A helical minibinder against a bacterial tautomerase family protein

A leucine near the end of a helix offered a nonpolar contact on the target, a bacterial tautomerase family protein, with a methionine nearby and charged residues along the edges of the site. Structures and outcomes alike were computed, so every change in binding is a prediction and none was measured.

Target sequence: MPLYTAITEEGSISEEMKAEIAKEITRIHNGVMKVPENFVRVVFLSYPRGAGYTGGDRASTGALNCILRSGHAVDEKAEMLKQLWAMFQSLTGIANDQLAISLQEIPSSNAMEMGKIMETVGHE

Starting binder sequence: SEELRRQFERLMRALRDFMEQQAEELEEIEEEDDEEAEEAMMATIETFMRAFAVRLKQLLRRAREEQ

In silico complex, binder last:
Amino acid sequence: MPLYTAITEEGSISEEMKAEIAKEITRIHNGVMKVPENFVRVVFLSYPRGAGYTGGDRASTGALNCILRSGHAVDEKAEMLKQLWAMFQSLTGIANDQLAISLQEIPSSNAMEMGKIMETVGHE
Amino acid sequence: SEELRRQFERLMRALRDFMEQQAEELEEIEEEDDEEAEEAMMATIETFMRAFAVRLKQLLRRAREEQ
């Protein structure tokens, strides 16, 4: 944990850019949240060409979603969101009105890694 | 190619959007004299510029290869 899921239109991101995005996500998360880099997971999920919609209209919509354990400060989450936005928009070219980046916090007791239920993060 | 041109246009729009957002944020930082917000803004700018350079280099390489 964390787990990032990048959802974009098939063919909109080259394999080279996927590798770069994953490296940048890892660097940003480690730098802001101080989580060791080897715990950061990134998966790319593509939807078929023409299957994206924004506001009811066909669009090459994109999302970057992060599931992470709760306990991080509000300012740290805001800083990470801003850096993720800058990186992801720049590498993908997805327009402001077609991109959403979100953090979904879960209690540490709802996360299991290495065969163990996780300990509380940060300010808990 | 048409696809490559669309990707260049998207990258330039991303730059424009980013610059506008930073200009708005800079005004708030100056009014509040907020050093922490200034440091966070600089980190965001560094992230954008690094990513922009990588993406631009990739697009320029693809343009050369399509010749």
């Amino acid at each position: 944990m964390p787990l990032y899921t990048a959802i974009t239109e098939e063919g909109s991101i080259s394999e080279e850019m996927k590798a770069e995005i994953a490296k940048e996500i890892t660097r940003i998360h480690n730098g802001v949240m101080k989580v060791p880099e080897n715990f950061v997971r990134v998966v790319f999920l593509s939807y078929p060409r023409g299957a994206g919609y924004t506001g009811g209209d066909r669009a090459s919509t994109g999302a970057l979603n992060c599931i992470l354990r709760s306990g991080h400060a509000v300012d740290e989450k805001a800083e990470m969101l801003k850096q993720l936005w800058a990186m992801f928009q720049s590498l993908t070219g997805i327009a402001n009105d077609q991109l959403a980046i979100s953090l979904q916090e879960i209690p540490s007791s709802n996360a299991m890694e290495m065969g163990k239920i996780m300990e509380t993060v940060g300010h808990e | 190619s048409e696809e490559l041109r669309r990707q260049f246009e998207r990258l330039m729009r991303a730059l424009r959007d980013f610059m506008e957002q930073q200009a708005e944020e800079l005004e708030e930082i100056e009014e509040e004299d907020d050093e922490e917000a200034e440091e966070a803004m600089m980190a965001t700018i560094e992230t954008f510029m690094r990513a922009f350079a990588v993406r631009l280099k990739q697009l320029l390489r693809r343009a050369r290869e399509e010749q």

That leucine, Leu91, met Ala51, Val54 and Arg55 on the second helix of the 67-residue binder. The binder's first helix reached the target loop around Ala95. Each mutant was made from, and compared with, the best binder so far, called the template.

The mutant Arg13→Lys + Glu25→Asn showed diminished predicted binding. On the template's first helix, Arg13 had rested against target Ala95 and Glu25 had formed a salt bridge with target Lys82. Neutral asparagine could not keep that charge pairing, but no reliable pose emerged and neither mutation could be singled out.

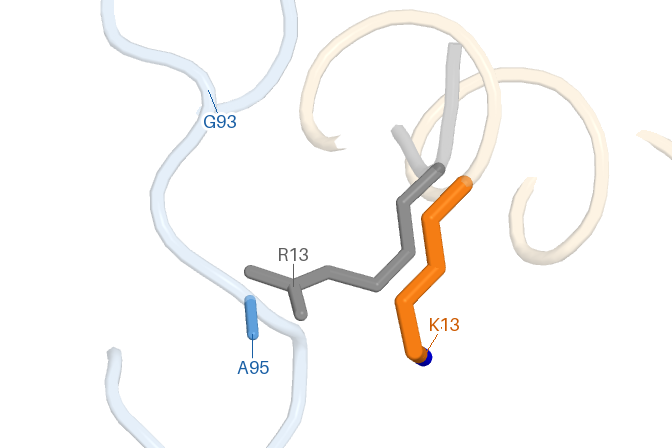
Arg13→Lys near target Gly93 and Ala95, with the old side chain in gray, the new one in orange and target residues in blue. Only one of the repeated predictions is pictured each time, with dashes for its possible hydrogen bonds; the text goes by what most predictions agree on, which may be fewer bonds.

Gln58→Arg was classed as lowering predicted affinity. The glutamine, late in the second helix, had lain against target Met17. A longer, charged side chain may have fitted poorly there, although the mutant could not be placed with confidence.

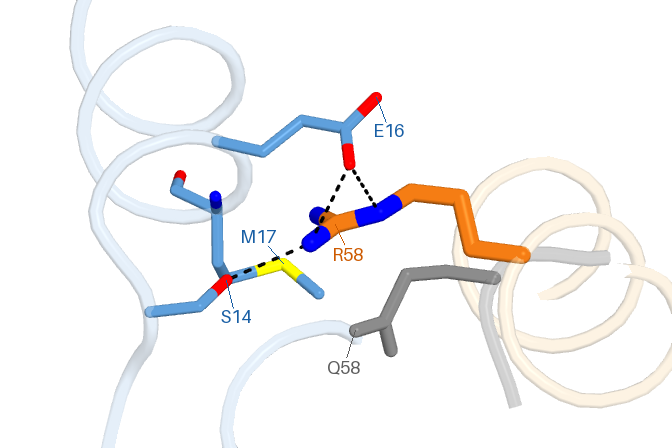
Gln58→Arg near target Ser14, Glu16 and Met17.

When Thr44→Ile was modeled, the complex was greatly stabilized. This second-helix threonine had only grazed target Lys82, Gln83 and Ala86, whereas isoleucine packed against Lys82 and Gln83. Long polar side chains have hydrocarbon stems, which probably suited the larger, nonpolar replacement. Elsewhere, binder Ala40 and Thr47 gained contact with target Glu79 and Ile28, while some first-helix packing lapsed. The mutant became the template.

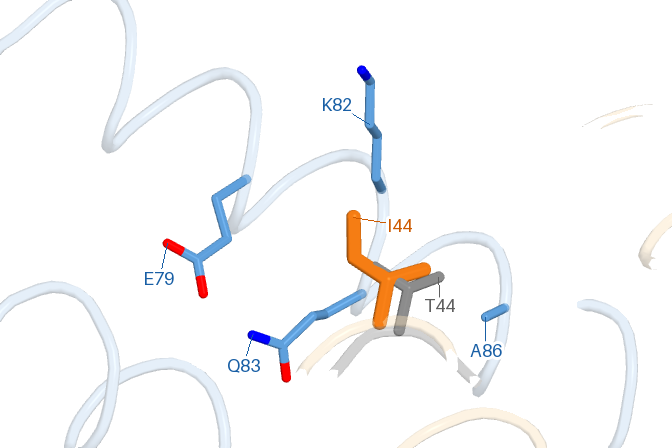
Thr44→Ile near target Glu79, Lys82, Gln83 and Ala86.

For Ala40→Phe + Arg55→Tyr + Gln58→Tyr, predicted affinity was far below the template's. Ala40 had touched target Glu79, Arg55 had lain on Leu91, and Gln58 had contacted Met17 and hydrogen-bonded to Ser14. The new rings may have crowded the second helix off the surface, but no dependable pose was available to show it.

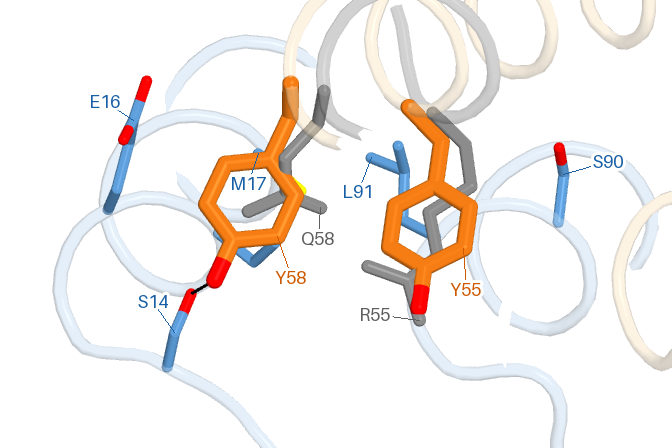
Gln58→Tyr and Arg55→Tyr near target Ser14, Glu16, Met17, Ser90 and Leu91.

The mutant Glu25→Trp + Phe48→Trp had sharply diminished predicted binding and no credible pose. It removed the charge that paired with target Lys82 and enlarged the second-helix ring lying on target Ala86. Either change could have been responsible.

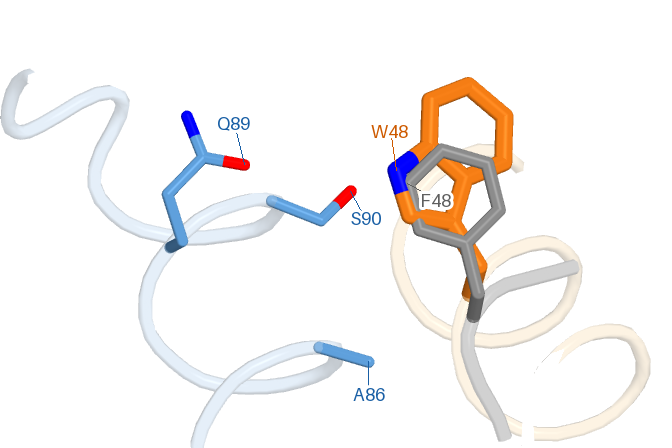
Phe48→Trp near target Ala86, Gln89 and Ser90.

Thr47→Ile was scored as lowering predicted affinity. Midway along the second helix, the threonine had hydrogen-bonded to target Arg27 and Gln83 and packed against Ile28, Gln83 and Met87. Isoleucine, lacking a hydroxyl, kept only the packing on Gln83 and Met87, and the salt bridge from binder Glu25 also disappeared. In this template, the lost polar contacts apparently outweighed small gains elsewhere.

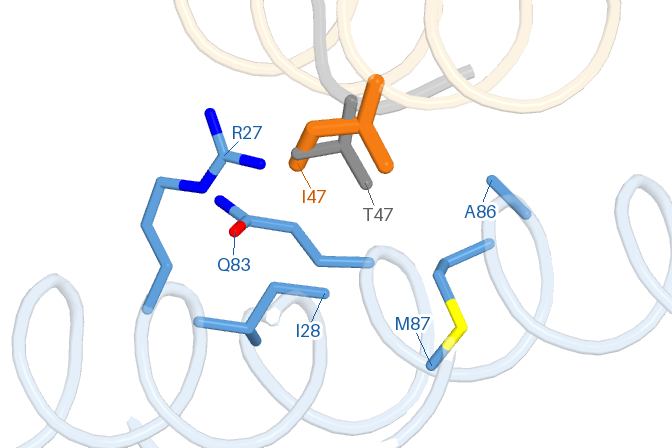
Thr47→Ile near target Arg27, Ile28, Gln83, Ala86 and Met87.

Modeling Ala43→Lys gave a less stable complex. Both side chains merely brushed target Glu79 and Gln83, and the lysine formed no salt bridge. Binder Ala40 and Ile44 lost some packing while other contacts appeared, leaving no clear explanation for the decline.

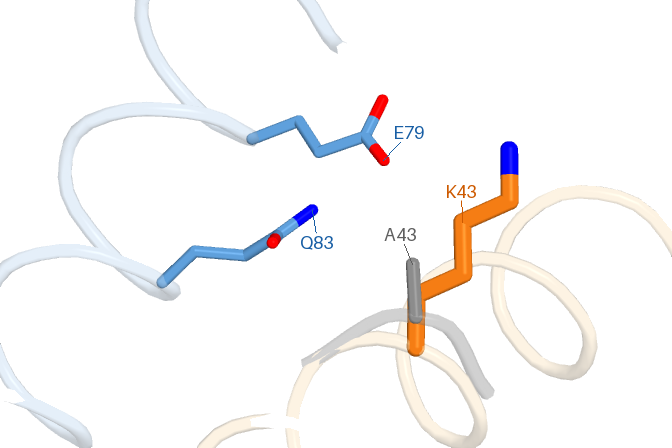
Ala43→Lys near target Glu79 and Gln83.

For Leu11→Glu + Phe48→Tyr + Arg50→Glu, computed affinity was much lower, and the pose was uncertain. Arg50 had formed a salt bridge with target Glu24 while sitting near Arg27, so reversing its charge could have traded an attraction for a repulsion at Glu24. However, the mutant also charged Leu11, which had skimmed target Ser90, and added a hydroxyl to the ring on Ala86, so the cause remained open.

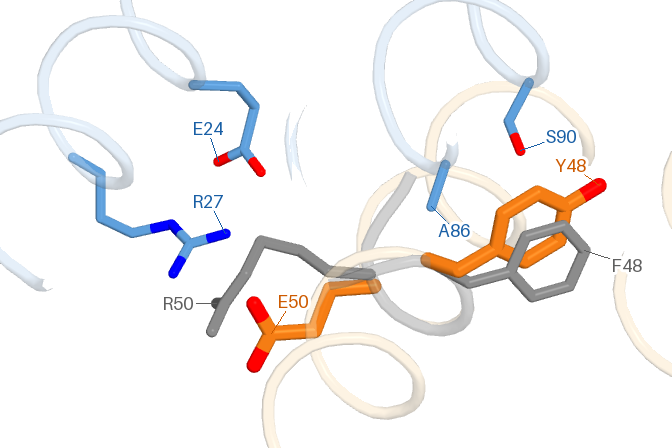
Phe48→Tyr and Arg50→Glu, laid onto the template's pose, near target Glu24, Arg27, Ala86 and Ser90.

The mutant Ala43→Lys + Ala51→Gly + Val54→Ile showed enhanced predicted binding. Lys43 remained peripheral, Gly51 gave up alanine's packing on target Met87 and Leu91, and Ile54 kept valine's contacts with Glu20 and Leu91. Binder Thr47 lost its hydrogen bond to target Arg27 but reached Ala86, and binder Phe48 reached Ser90. Since Lys43 alone had been unfavorable, the other mutations may have let the helix settle differently, though neither was tested separately. All three were carried forward.

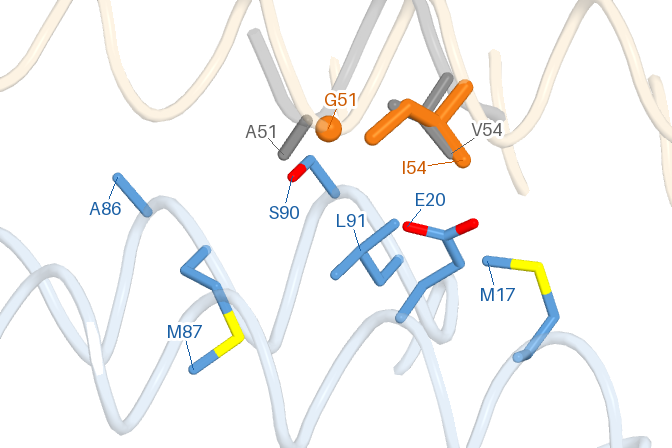
Val54→Ile and Ala51→Gly near target Met17, Glu20, Met87, Ser90 and Leu91.

Lys43→Phe + Phe48→Leu + Phe52→Met was rated as strongly lowering predicted affinity. Only Phe48 had packed appreciably, against target Ala86 and Ser90, while Lys43 and Phe52 had made glancing contact. Losing that ring was a plausible cause, but the combined mutant yielded no trustworthy pose.

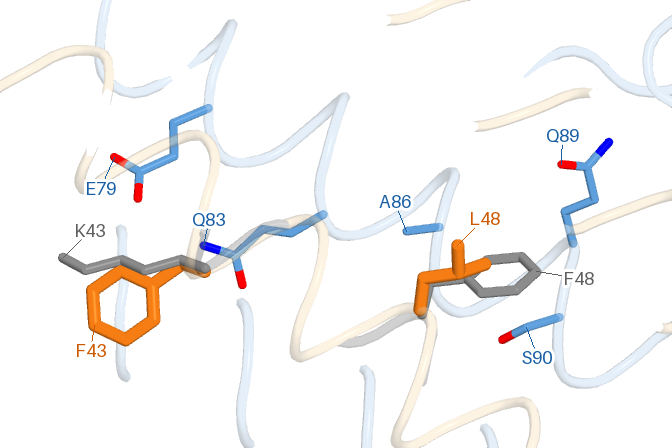
Phe48→Leu and Lys43→Phe near target Glu79, Gln83, Ala86, Gln89 and Ser90.

When Phe18→Tyr was modeled, the complex was severely destabilized. This first-helix phenylalanine had packed on target Ala86, which tyrosine scarcely reached. Binder Ala14 and Asp17 lost contact with target Gln89 and Asn96, and binder Gln58 lost its hydrogen bond to Ser14. The added hydroxyl presumably found neither room nor a partner.

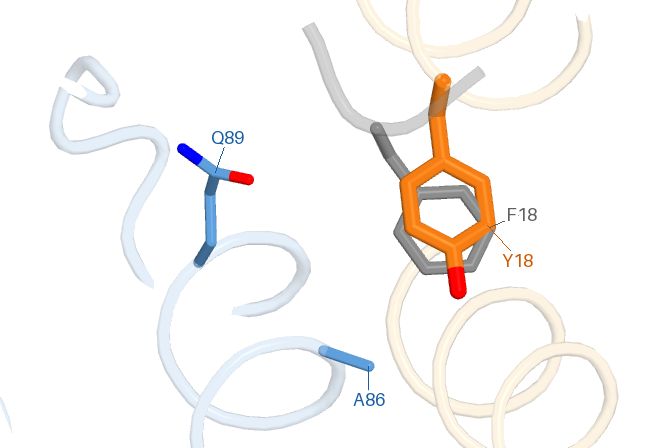
Phe18→Tyr near target Ala86 and Gln89.

For Thr47→Ile, made again in the current template, predicted affinity was higher. Isoleucine exchanged the hydrogen bond to target Gln83 for packing on that residue and kept the contacts with Ala86 and Met87. The threonine had already lost its bond to target Arg27, so removing the hydroxyl probably cost less than before. This mutant became the template.

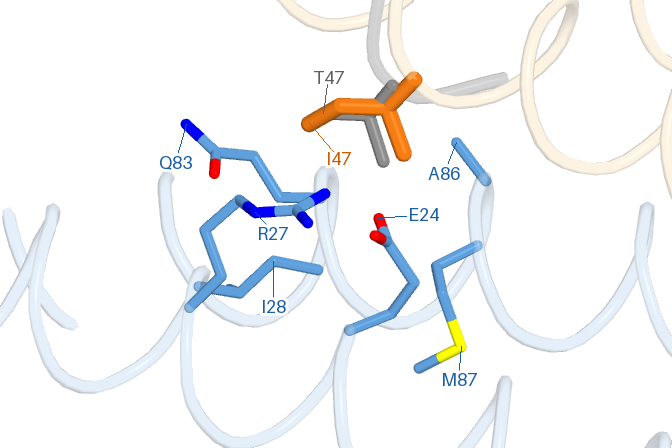
Thr47→Ile near target Arg27, Ile28, Gln83, Ala86 and Met87.

The mutant Arg55→Glu showed greatly diminished predicted binding. Arginine had packed on target Met17 and Leu91, but glutamate retained only Met17. Leu91 lay near a helix's C-terminal end, where exposed backbone carbonyls favor hydrogen-bond donors, and a carboxylate was probably repelled there.

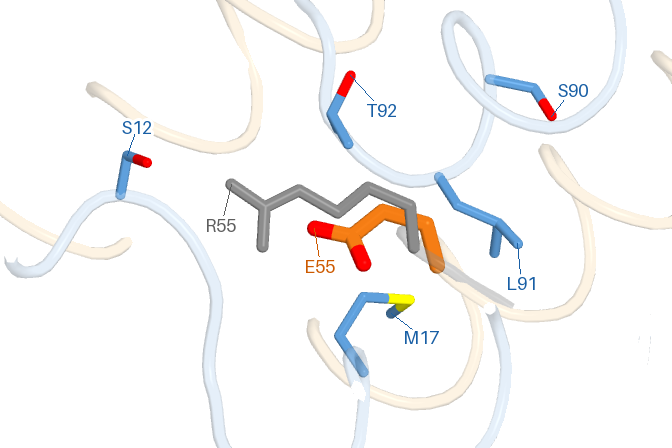
Arg55→Glu near target Met17, Ser90, Leu91 and Thr92.

Gln58→His was classed as preserving predicted affinity. Histidine kept the packing on target Met17 and added a hydrogen bond to Glu16, perhaps too exposed to water to matter. The template kept its glutamine.

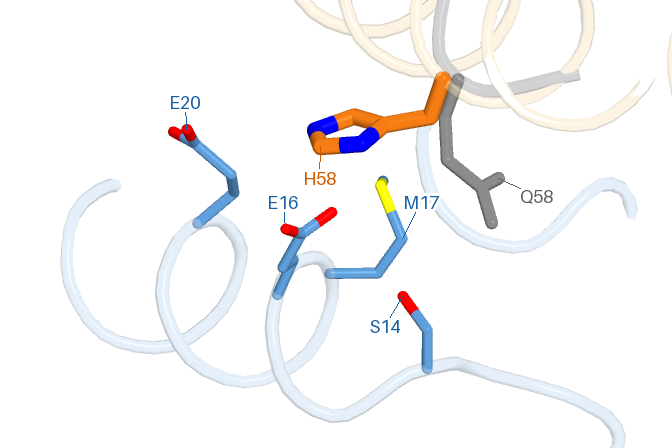
Gln58→His near target Ser14, Glu16, Met17 and Glu20.

With Ala40→Ser + Arg55→Asn, the modeled complex was stabilized. Serine hydrogen-bonded to target Glu79, which alanine had hardly touched. Asparagine stayed on target Met17 and replaced arginine's packing on Leu91 with hydrogen bonds to the backbone of Ser90 and Leu91. Its amide could donate where glutamate could not, consistent with a helix end that favored donors. The mutations were carried forward together, their separate contributions unknown.

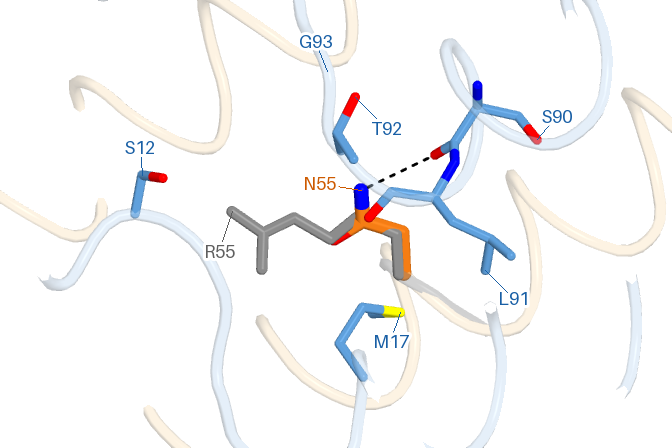
Arg55→Asn near target Met17, Ser90, Leu91, Thr92 and Gly93.

For Arg13→Lys + Arg61→Ile, predicted affinity was similar to the template's. Lysine rested on target Ala95 as arginine had, while Ile61 lost the salt bridge to target Glu16 and made no lasting contact. That bridge, at the edge of the site, appeared to contribute little. Neither mutation was retained.

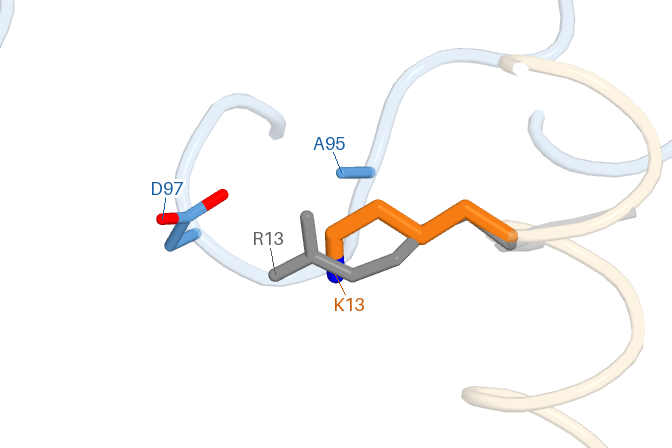
Arg13→Lys near target Ala95 and Asp97.

The mutant Ala14→Lys had diminished predicted binding. Alanine had fitted against target Gln89 and Gly93. Lysine hydrogen-bonded to Gln89 and to the backbone of Gln89 and Ile94, but binder Asp17 lost its hold on target Asn96 and binder Phe48 lost a backbone hydrogen bond to Ser90. The long side chain seemed to gain its bonds by displacing its neighbors.

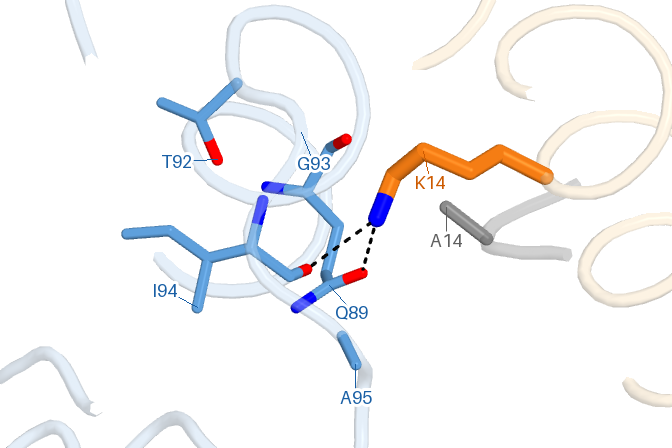
Ala14→Lys near target Gln89, Gly93, Ile94 and Ala95.

The best design therefore carried Ala40→Ser + Ala43→Lys + Thr44→Ile + Thr47→Ile + Ala51→Gly + Val54→Ile + Arg55→Asn. It had a confidently modeled interface and was predicted to bind far better than the starting binder.

Final binder sequence: SEELRRQFERLMRALRDFMEQQAEELEEIEEEDDEEAEESMMKIIEIFMRGFAINLKQLLRRAREEQ

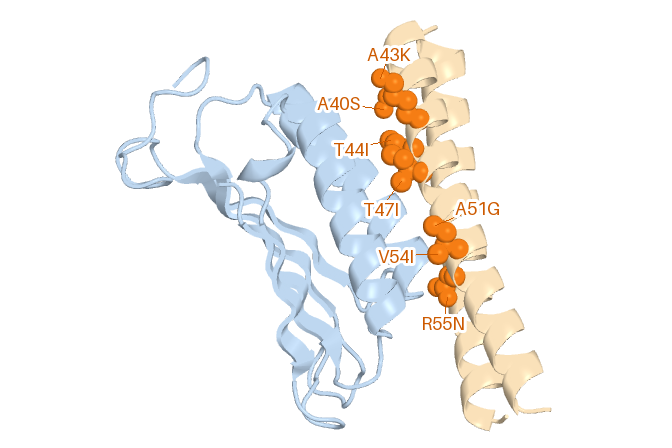
The final complex, with the target in pale blue, the binder in pale orange and side chains that differ from the start as orange spheres.

The predictions favored nonpolar packing from the binder's second helix, with isoleucine at 44 against target Lys82 and phenylalanine at 48 on Ala86 and Ser90. Isoleucine at 47, over target Gln83, Ala86 and Met87, helped only in the template where threonine no longer bonded to Arg27. Binder Ile54 on target Leu91 and the neighboring Gly51 were favored as part of a group. So were hydrogen-bond donors at either side of this patch, binder Ser40 for target Glu79 and binder Asn55 for the backbone of Ser90 and Leu91. Binder Arg50 kept its salt bridge to target Glu24, and the first helix did best with alanine at 14 and phenylalanine at 18.

The predictions disfavored glutamate at binder position 55, tyrosine at 18, lysine at 14 and arginine at 58. Every mutant that replaced Phe48 also fared badly, although each carried other mutations. An added hydrogen bond did not by itself improve predicted binding, and at position 14 it came with the loss of neighboring contacts.